The target was a lipoyl-binding domain-containing protein from Actinomycetota.

Target sequence: MAEITFALPDLGEGLQEATVLEWLVAEGDFVERNAPLVEVETTKSAVELPSPQSGTISRFHADEGATLEVGAPLITFTVSDDQAGIVGTVPVEEAPARRVRLRLPED

Starting nanobody, numbered sequentially along the chain: QVQLAESGGGLVQPGGSLRLSCSASGGFSFGGRDGWYRQAPGKQRELVASIKGYVSPKTNYADSVKGRFTISRDNVEKRVYLEMNNLKPEDTAVYYCNAYKLREDYWGQGTQVTVSS

Predicted complex (target, then binder):
Amino acid sequence: MAEITFALPDLGEGLQEATVLEWLVAEGDFVERNAPLVEVETTKSAVELPSPQSGTISRFHADEGATLEVGAPLITFTVSDDQAGIVGTVPVEEAPARRVRLRLPED
Amino acid sequence: QVQLAESGGGLVQPGGSLRLSCSASGGFSFGGRDGWYRQAPGKQRELVASIKGYVSPKTNYADSVKGRFTISRDNVEKRVYLEMNNLKPEDTAVYYCNAYKLREDYWGQGTQVTVSS
Repeated sequence: MAEITFALPDLGEGLQEATVLEWLVAEGDFVERNAPLVEVETTKSAVELPSPQSGTISRFHADEGATLEVGAPLITFTVSDDQAGIVGTVPVEEAPARRVRLRLPED
Repeated sequence: QVQLAESGGGLVQPGGSLRLSCSASGGFSFGGRDGWYRQAPGKQRELVASIKGYVSPKTNYADSVKGRFTISRDNVEKRVYLEMNNLKPEDTAVYYCNAYKLREDYWGQGTQVTVSS
């Protein structure tokens, strides 16, 4: 299993930051790519961002109410080789303590 | 334009059961904060049940309905449900579907539930 961190994406129109309004998922949830992830607000509008990755949510890097710049860390996923469709990065701690030791950097 | 539509209301005897359903038009998807409210004549609209979160939803219930009502959501069929069991006369009200998304509240037109002998 591997951790992959995604940044707040380019929101277009010269927008350089957004405020997190509401997380639509929770840490520990498995989400599919393109599932609803988070609502954010810019100076222009509120928008829903889709998940960029199938995987288990490890950590949010911003709480609701926080403002992030484009390019700042937004969310970290844990992905397994079976669930991501990607040969994972990683050392894996879980029981059984087998690990997929192959890694491809695809994200 | 988003339109929410409730169904499943009606007249039922005390102790009976009903299942309310809410659907949405226009490609609207539930999954943020969705819920059911009710309003009896002469009273303010009150929260009955809410469900928040797309994958592992957290539910909340008014004390008066805990253990009798269950909210659920089908994200694929884009419906929110309220299962109402052991209905009592005090549950008589117009029931409204609500969705809160992108800082906007959306409401249905309401469906009447009447619990009477």

Every structure and every verdict on binding here came from computation, and none was measured.

The first variant, Tyr54Phe in CDR2, was a much poorer predicted binder than the starting design. The binder's Tyr54 had made a backbone-to-backbone hydrogen bond with target Leu24 and rested against Ala35 and Pro36 in a target loop. With phenylalanine there, the nanobody could no longer be placed on the target with confidence. Phenylalanine keeps both the ring and the backbone, so the missing hydroxyl presumably mattered, although these contacts do not show why. The starting sequence remained the working design.

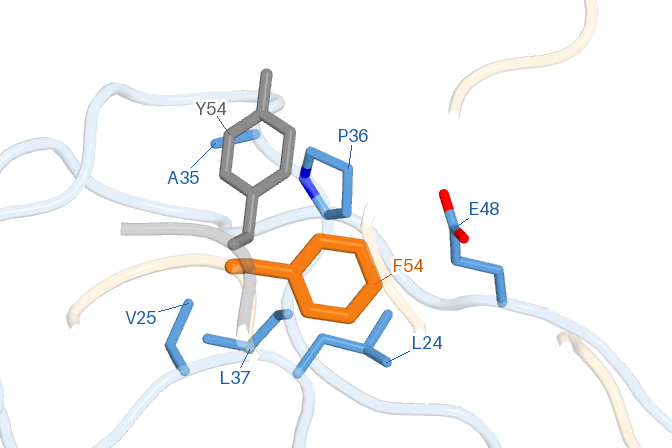
Tyr54Phe laid onto the earlier design's pose, with the old side chain in gray, the new one in orange, and target residues including Leu24, Ala35 and Pro36 in blue. These views use one predicted model apiece and draw its polar contacts as dashes; only those that persist from model to model count as bonds in the text.

Lys101Arg, in CDR3, left predicted binding about where it was and was not kept. The lysine had formed a salt bridge with target Glu48, while the arginine bridged to target Glu39 as well. Arginine's broad guanidinium group is well suited to spanning neighboring carboxylates. However, charged groups have to give up contact with water to pair, which may be why the added bridge brought no net gain.

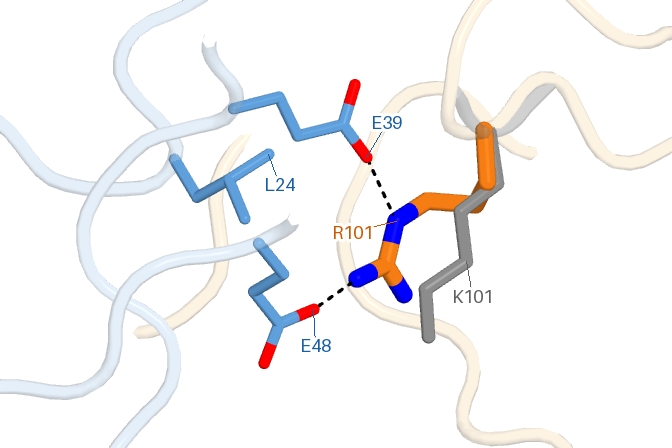
Lys101Arg beside target Leu24, Glu39 and Glu48.

In CDR1, Gly32Ile was predicted to weaken binding sharply. The glycine had only grazed target Leu24, yet the isoleucine variant gave no reliable model of the complex. A glycine can matter without making much contact, because it fits tight spaces and allows backbone angles that a branched residue resists. Either could have applied here.

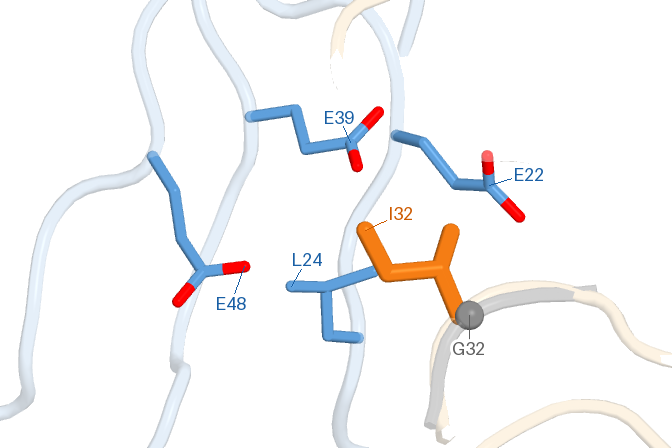
Gly32Ile overlaid on the earlier design's pose, near target Glu22, Leu24, Glu39 and Glu48.

Leu102Ile made a poorer predicted binder. This CDR3 leucine had lain against target strand residues Glu39, Ala46, Val47 and Glu48, with a hydrogen bond from its backbone to Glu39. The isoleucine variant's placement was uncertain, so its contacts could not be trusted. The two side chains are equal in size and similarly hydrophobic, which suggests that moving the branch closer to the backbone spoiled the fit.

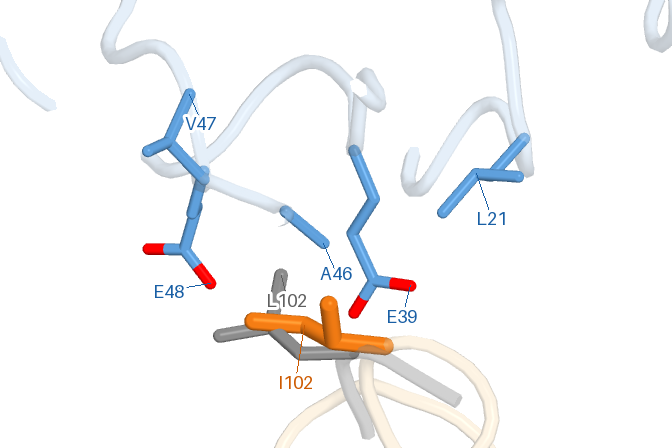
Leu102Ile with target Leu21, Glu39, Ala46, Val47 and Glu48.

Back in CDR2, Val55Trp was expected to hurt badly. Valine had sat against target Asp29, and no convincing binding arrangement emerged with tryptophan. Its rigid double ring may have been hard to accommodate there, though this substitution alone could not establish a size limit.

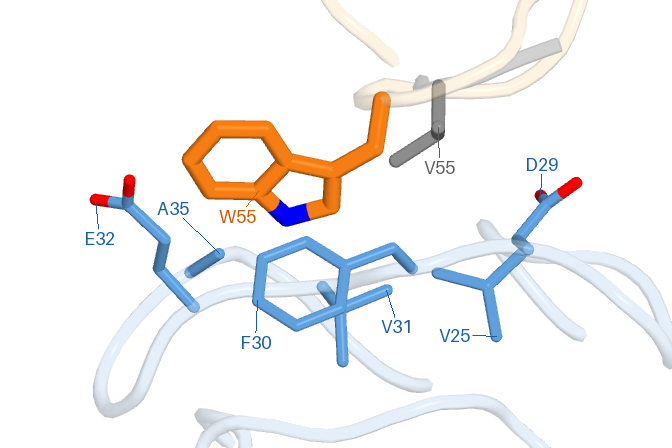
Val55Trp among target residues including Val25, Asp29, Val31 and Ala35.

A large loss in predicted binding followed Lys52Asn, also in CDR2. The lysine had leaned on target Glu22 and formed a salt bridge with it, whereas the asparagine variant had no dependable position on the target. Asparagine is shorter and neutral, so it probably lacked both the reach and the charge to engage that glutamate.

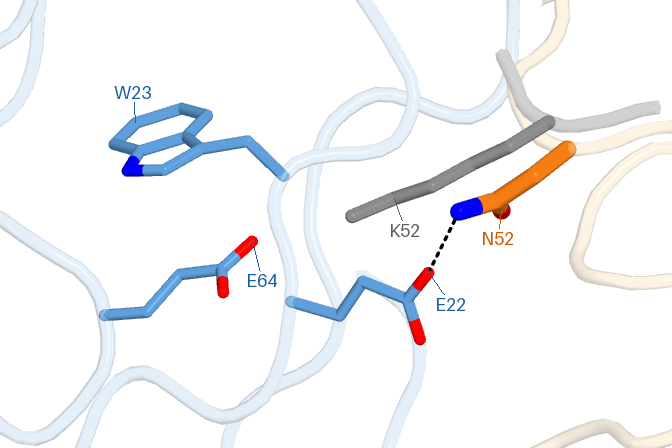
Lys52Asn near target Glu22, Trp23 and Glu64.

Lys52Pro, at the same position, was a far poorer predicted binder than the working design. It too removed the amine that had paired with target Glu22, and the modelled complex again became unreliable. Proline might also have distorted the start of CDR2, but the simplest reading of both results is that a long, positively charged side chain was needed.

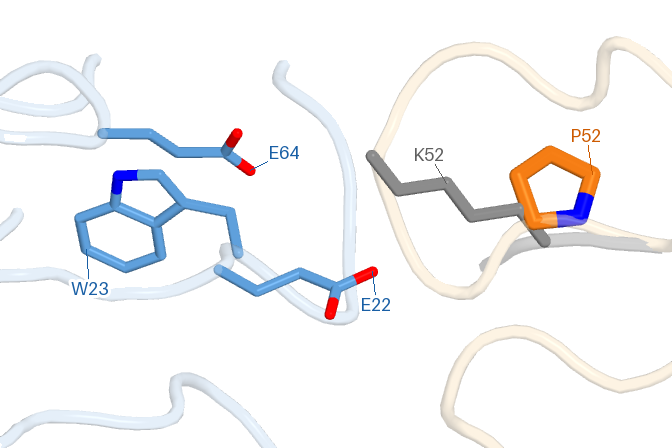
Lys52Pro superimposed on the earlier design's pose, with target Glu22, Trp23 and Glu64.

With Val55Tyr, predicted binding was essentially unchanged. Tyrosine kept valine's contact with target Asp29, extended over target Val25, Val31 and Ala35, and hydrogen-bonded to the backbone of target Glu32. Meanwhile, the binder's Tyr54 lost its contact with Ala35. A large side chain could therefore fit at this position, so bulk alone is unlikely to explain the tryptophan result. The wider footprint brought no evident benefit, and the working design kept valine.

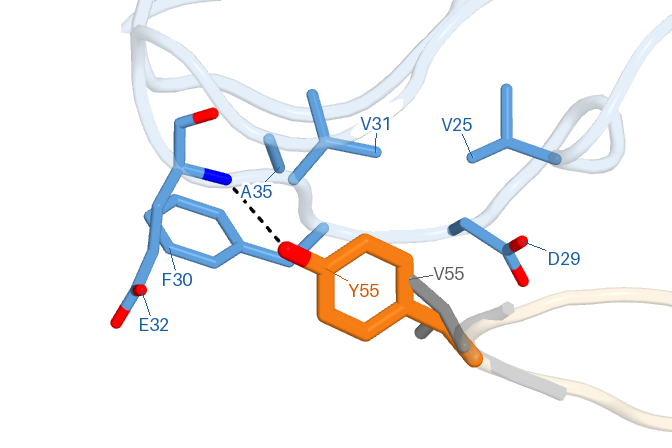
Val55Tyr alongside target Val25, Asp29, Phe30, Val31, Glu32 and Ala35.

Ser56Thr, one position further along CDR2, was predicted to strengthen binding. Serine and threonine both hydrogen-bonded to target Asp29, whose carboxylate is a natural partner for a hydroxyl, and the binder's Tyr54 again lost contact with target Ala35. Those contacts do not account for the gain. One possibility is that threonine's extra methyl group restricted the side chain and held the hydroxyl in a useful orientation. Thr56 was carried forward into the working design.

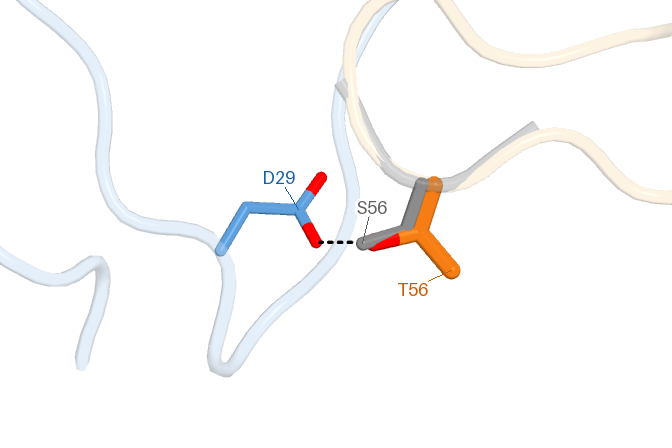
Ser56Thr next to target Asp29.

Lys101Arg was then tried on the Thr56 background and made no appreciable difference to predicted binding. As before, arginine formed salt bridges with target Glu39 and Glu48 where lysine had paired only with Glu48. This time the binder's Leu102 also lost its packing against Glu48. Extra charge pairing from position 101 had now shown no benefit on either background, and lysine stayed.

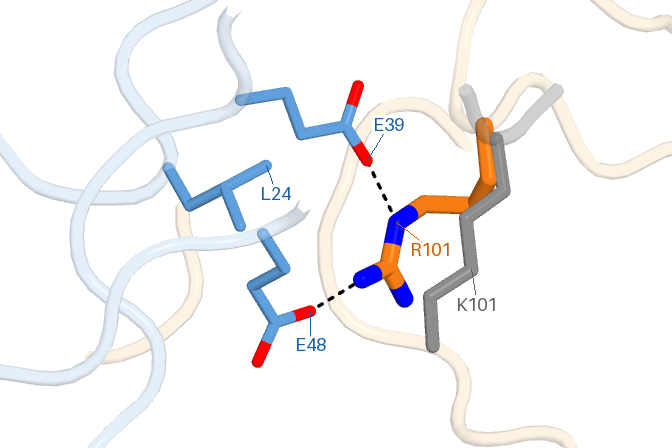
Lys101Arg with target Leu24, Glu39 and Glu48 around it.

The CDR3 substitution Arg103Asn was predicted to weaken binding greatly. Arginine had lain along target Leu21 and Glu41 and made a salt bridge with the latter. Asparagine retained only the Leu21 contact, and the nanobody shifted on the target. This spot pairs a hydrophobic residue with an acidic one, so arginine probably suited it by offering both a long stalk for packing and a charged tip.

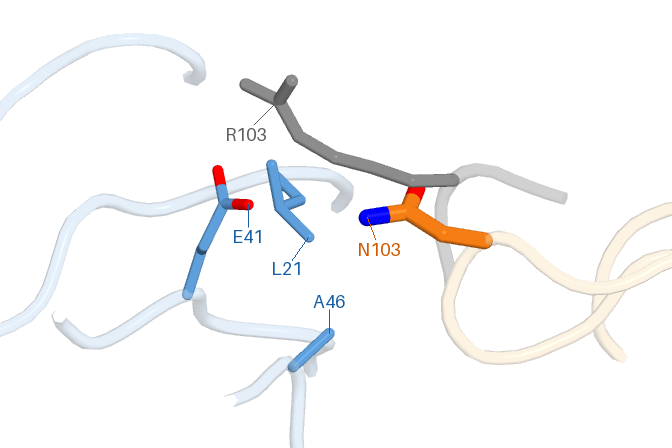
Arg103Asn beside target Leu21, Glu41 and Ala46.

Tyr54Met produced a much poorer predicted binder. In the working design, the tyrosine still had its backbone hydrogen bond with target Leu24 and its packing against target Pro36, but the methionine variant could not be positioned reliably. Aromatic rings often stack well on proline, and a flexible chain may be a poor replacement. Since phenylalanine had also fared badly, the position seemed to need the whole tyrosine side chain, hydroxyl included.

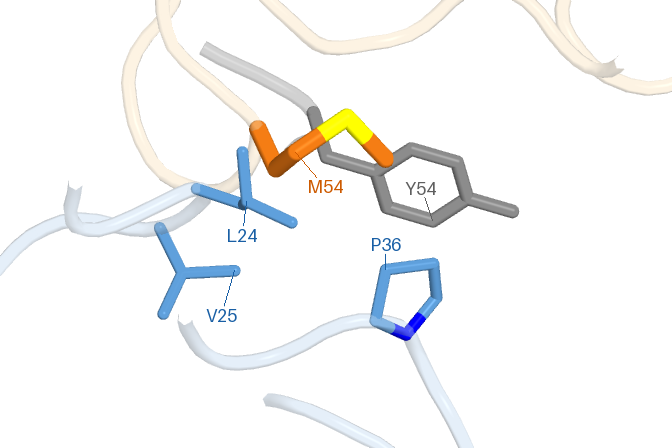
Tyr54Met laid onto the earlier design's pose, near target Leu24, Val25 and Pro36.

Arg33Lys in CDR1 was expected neither to help nor to hurt, and it was not adopted. Arginine had both touched target Glu22 and formed a salt bridge with it, while lysine kept the contact without the bridge. That bridge thus appeared dispensable, perhaps because the binder's Lys52 was also there to pair with Glu22. Lysine is still positive, so this variant did not test whether the charge itself could go.

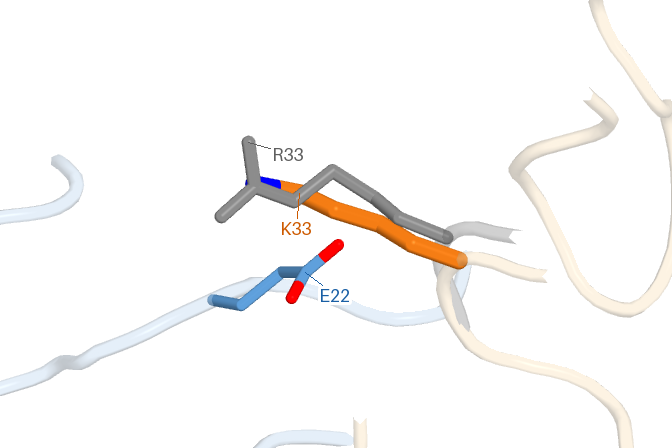
Arg33Lys shown with target Glu22.

Predicted binding fell steeply with Leu102Tyr. Leucine's packing across target Glu39, Ala46, Val47 and Glu48, and its backbone hydrogen bond to Glu39, gave way to a complex too uncertain to interpret. The small hydrophobic residues and glutamate stalks of that patch plausibly matched leucine better than a long, flat ring. Together with the isoleucine result, this pointed to a demand for a particular shape.

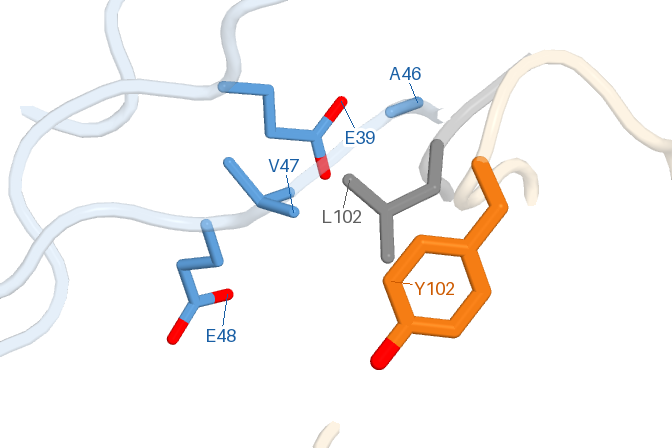
Leu102Tyr overlaid on the earlier design's pose, with target Glu39, Ala46, Val47 and Glu48.

Val55Met was a far poorer predicted binder than the working design. Where valine had rested on target Asp29, methionine yielded no trustworthy arrangement of the two proteins. Position 55 had now tolerated tyrosine but neither tryptophan nor methionine, although only methionine was tested alongside Thr56. Size does not order those results, and the contacts leave them unexplained.

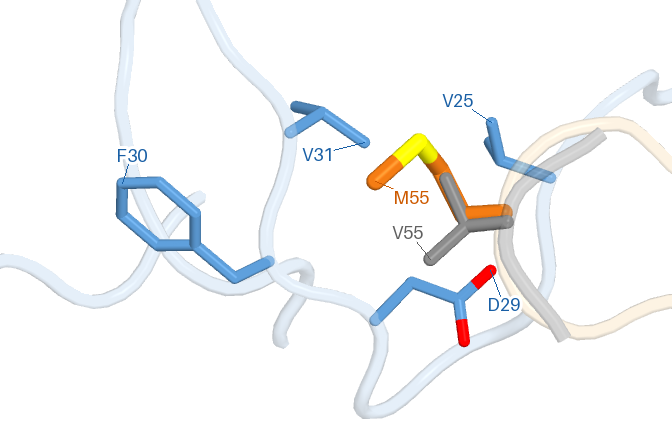
Val55Met near target Val25, Asp29, Phe30 and Val31.

Tyr100Asp, in CDR3, was expected to hurt. The tyrosine had made only marginal contact with target Glu22, and the aspartate made no consistent contact with the target. A negative charge near that glutamate, on an already acidic surface, may have been repelled. Losing the ring could also have removed support for the binder's own loop.

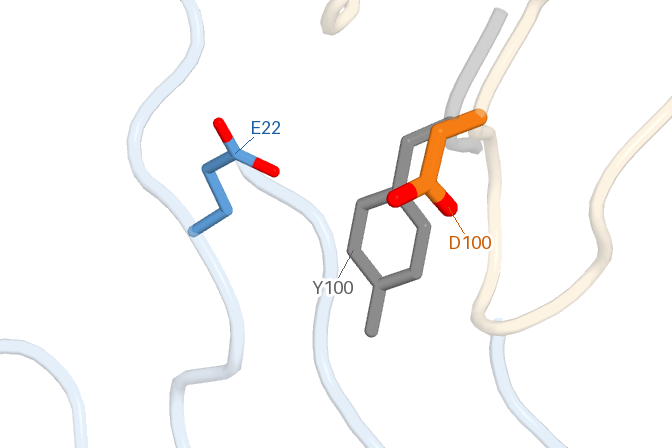
Tyr100Asp and target Glu22.

Gly31Thr in CDR1 was predicted to strengthen binding by a large margin, and it joined the working design. The glycine had merely brushed target Leu24. Threonine settled against target Pro36 and Glu48 and hydrogen-bonded to Glu48, a combination that suits a side chain bearing both a methyl and a hydroxyl. Elsewhere, the binder's Lys101 lost its salt bridge with Glu48, and its Lys52 stopped packing against target Glu22 while keeping that salt bridge. The new contacts apparently outweighed these losses, consistent with the earlier signs that charge pairing from position 101 counted for little.

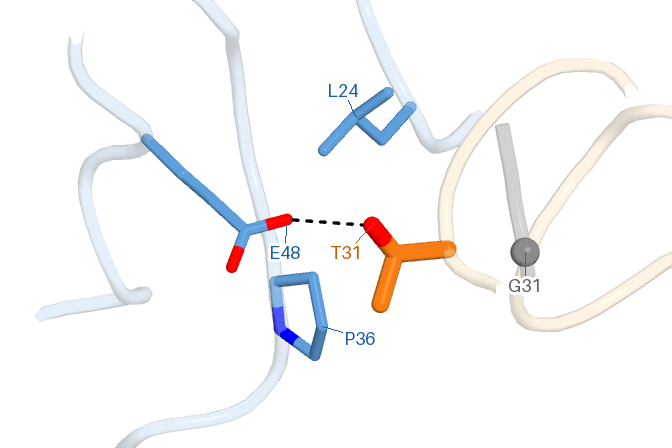
Gly31Thr with target Leu24, Pro36 and Glu48.

Leu102Gly, made on this updated working design, was expected to hurt severely. It removed the side chain that had covered target Glu39, Ala46, Val47 and Glu48, and the nanobody's placement became doubtful. Glycine can in principle still make the backbone hydrogen bond to Glu39, so lost packing, perhaps together with a floppier CDR3, is the likelier cause. Leucine was retained.

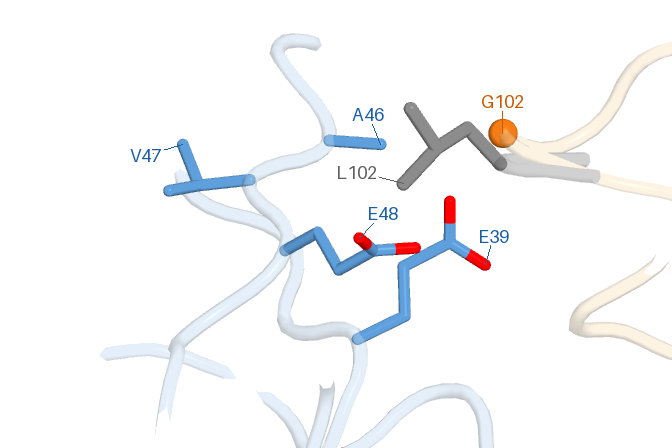
Leu102Gly beside target Glu39, Ala46, Val47 and Glu48.

The best design overall carried Gly31Thr and Ser56Thr. It was a far better predicted binder than the starting nanobody, and its interface was modelled with confidence.

Final sequence: QVQLAESGGGLVQPGGSLRLSCSASGGFSFTGRDGWYRQAPGKQRELVASIKGYVTPKTNYADSVKGRFTISRDNVEKRVYLEMNNLKPEDTAVYYCNAYKLREDYWGQGTQVTVSS

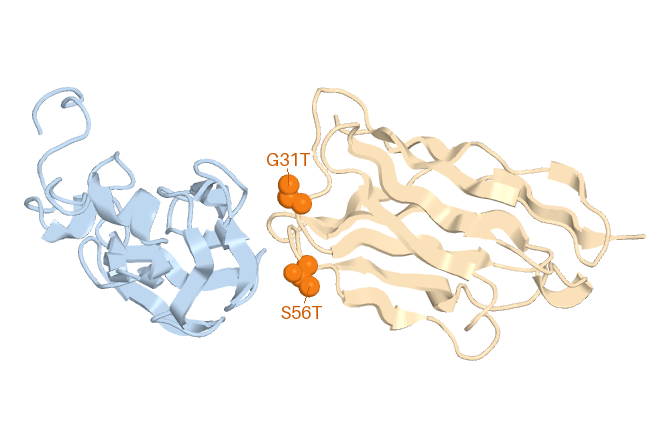
The whole final complex, with the target in pale blue, the binder in pale orange, and the side chains that differ from the start as orange spheres.

Against this target, the predictions favored a binder that met an acidic surface with long positive side chains and small hydroxyl groups, while fitting closely over the hydrophobic residues between the charges. The important charged positions on the binder were Lys52, paired with target Glu22, and Arg103, which lay on target Leu21 and paired with Glu41. Threonine was preferred at binder position 31, against target Pro36 and Glu48, and at position 56, against target Asp29. The packing positions were particular about their side chains. Binder position 54 favored tyrosine, by target Leu24 and Pro36, and position 102 favored leucine, over target Glu39 and Ala46 to Glu48.

There was some freedom elsewhere in the binder, with lysine or arginine serving about equally at 33 and 101, and valine or tyrosine at 55. The predictions argued against giving up the long, charged residues at 52 and 103, and against even conservative replacements for Tyr54 and Leu102. They also disfavored isoleucine in place of Gly32, tryptophan or methionine at 55, and aspartate in place of Tyr100. Added contacts alone were a poor guide, since they accompanied a large predicted gain at position 31 but no clear change at 55 or 101.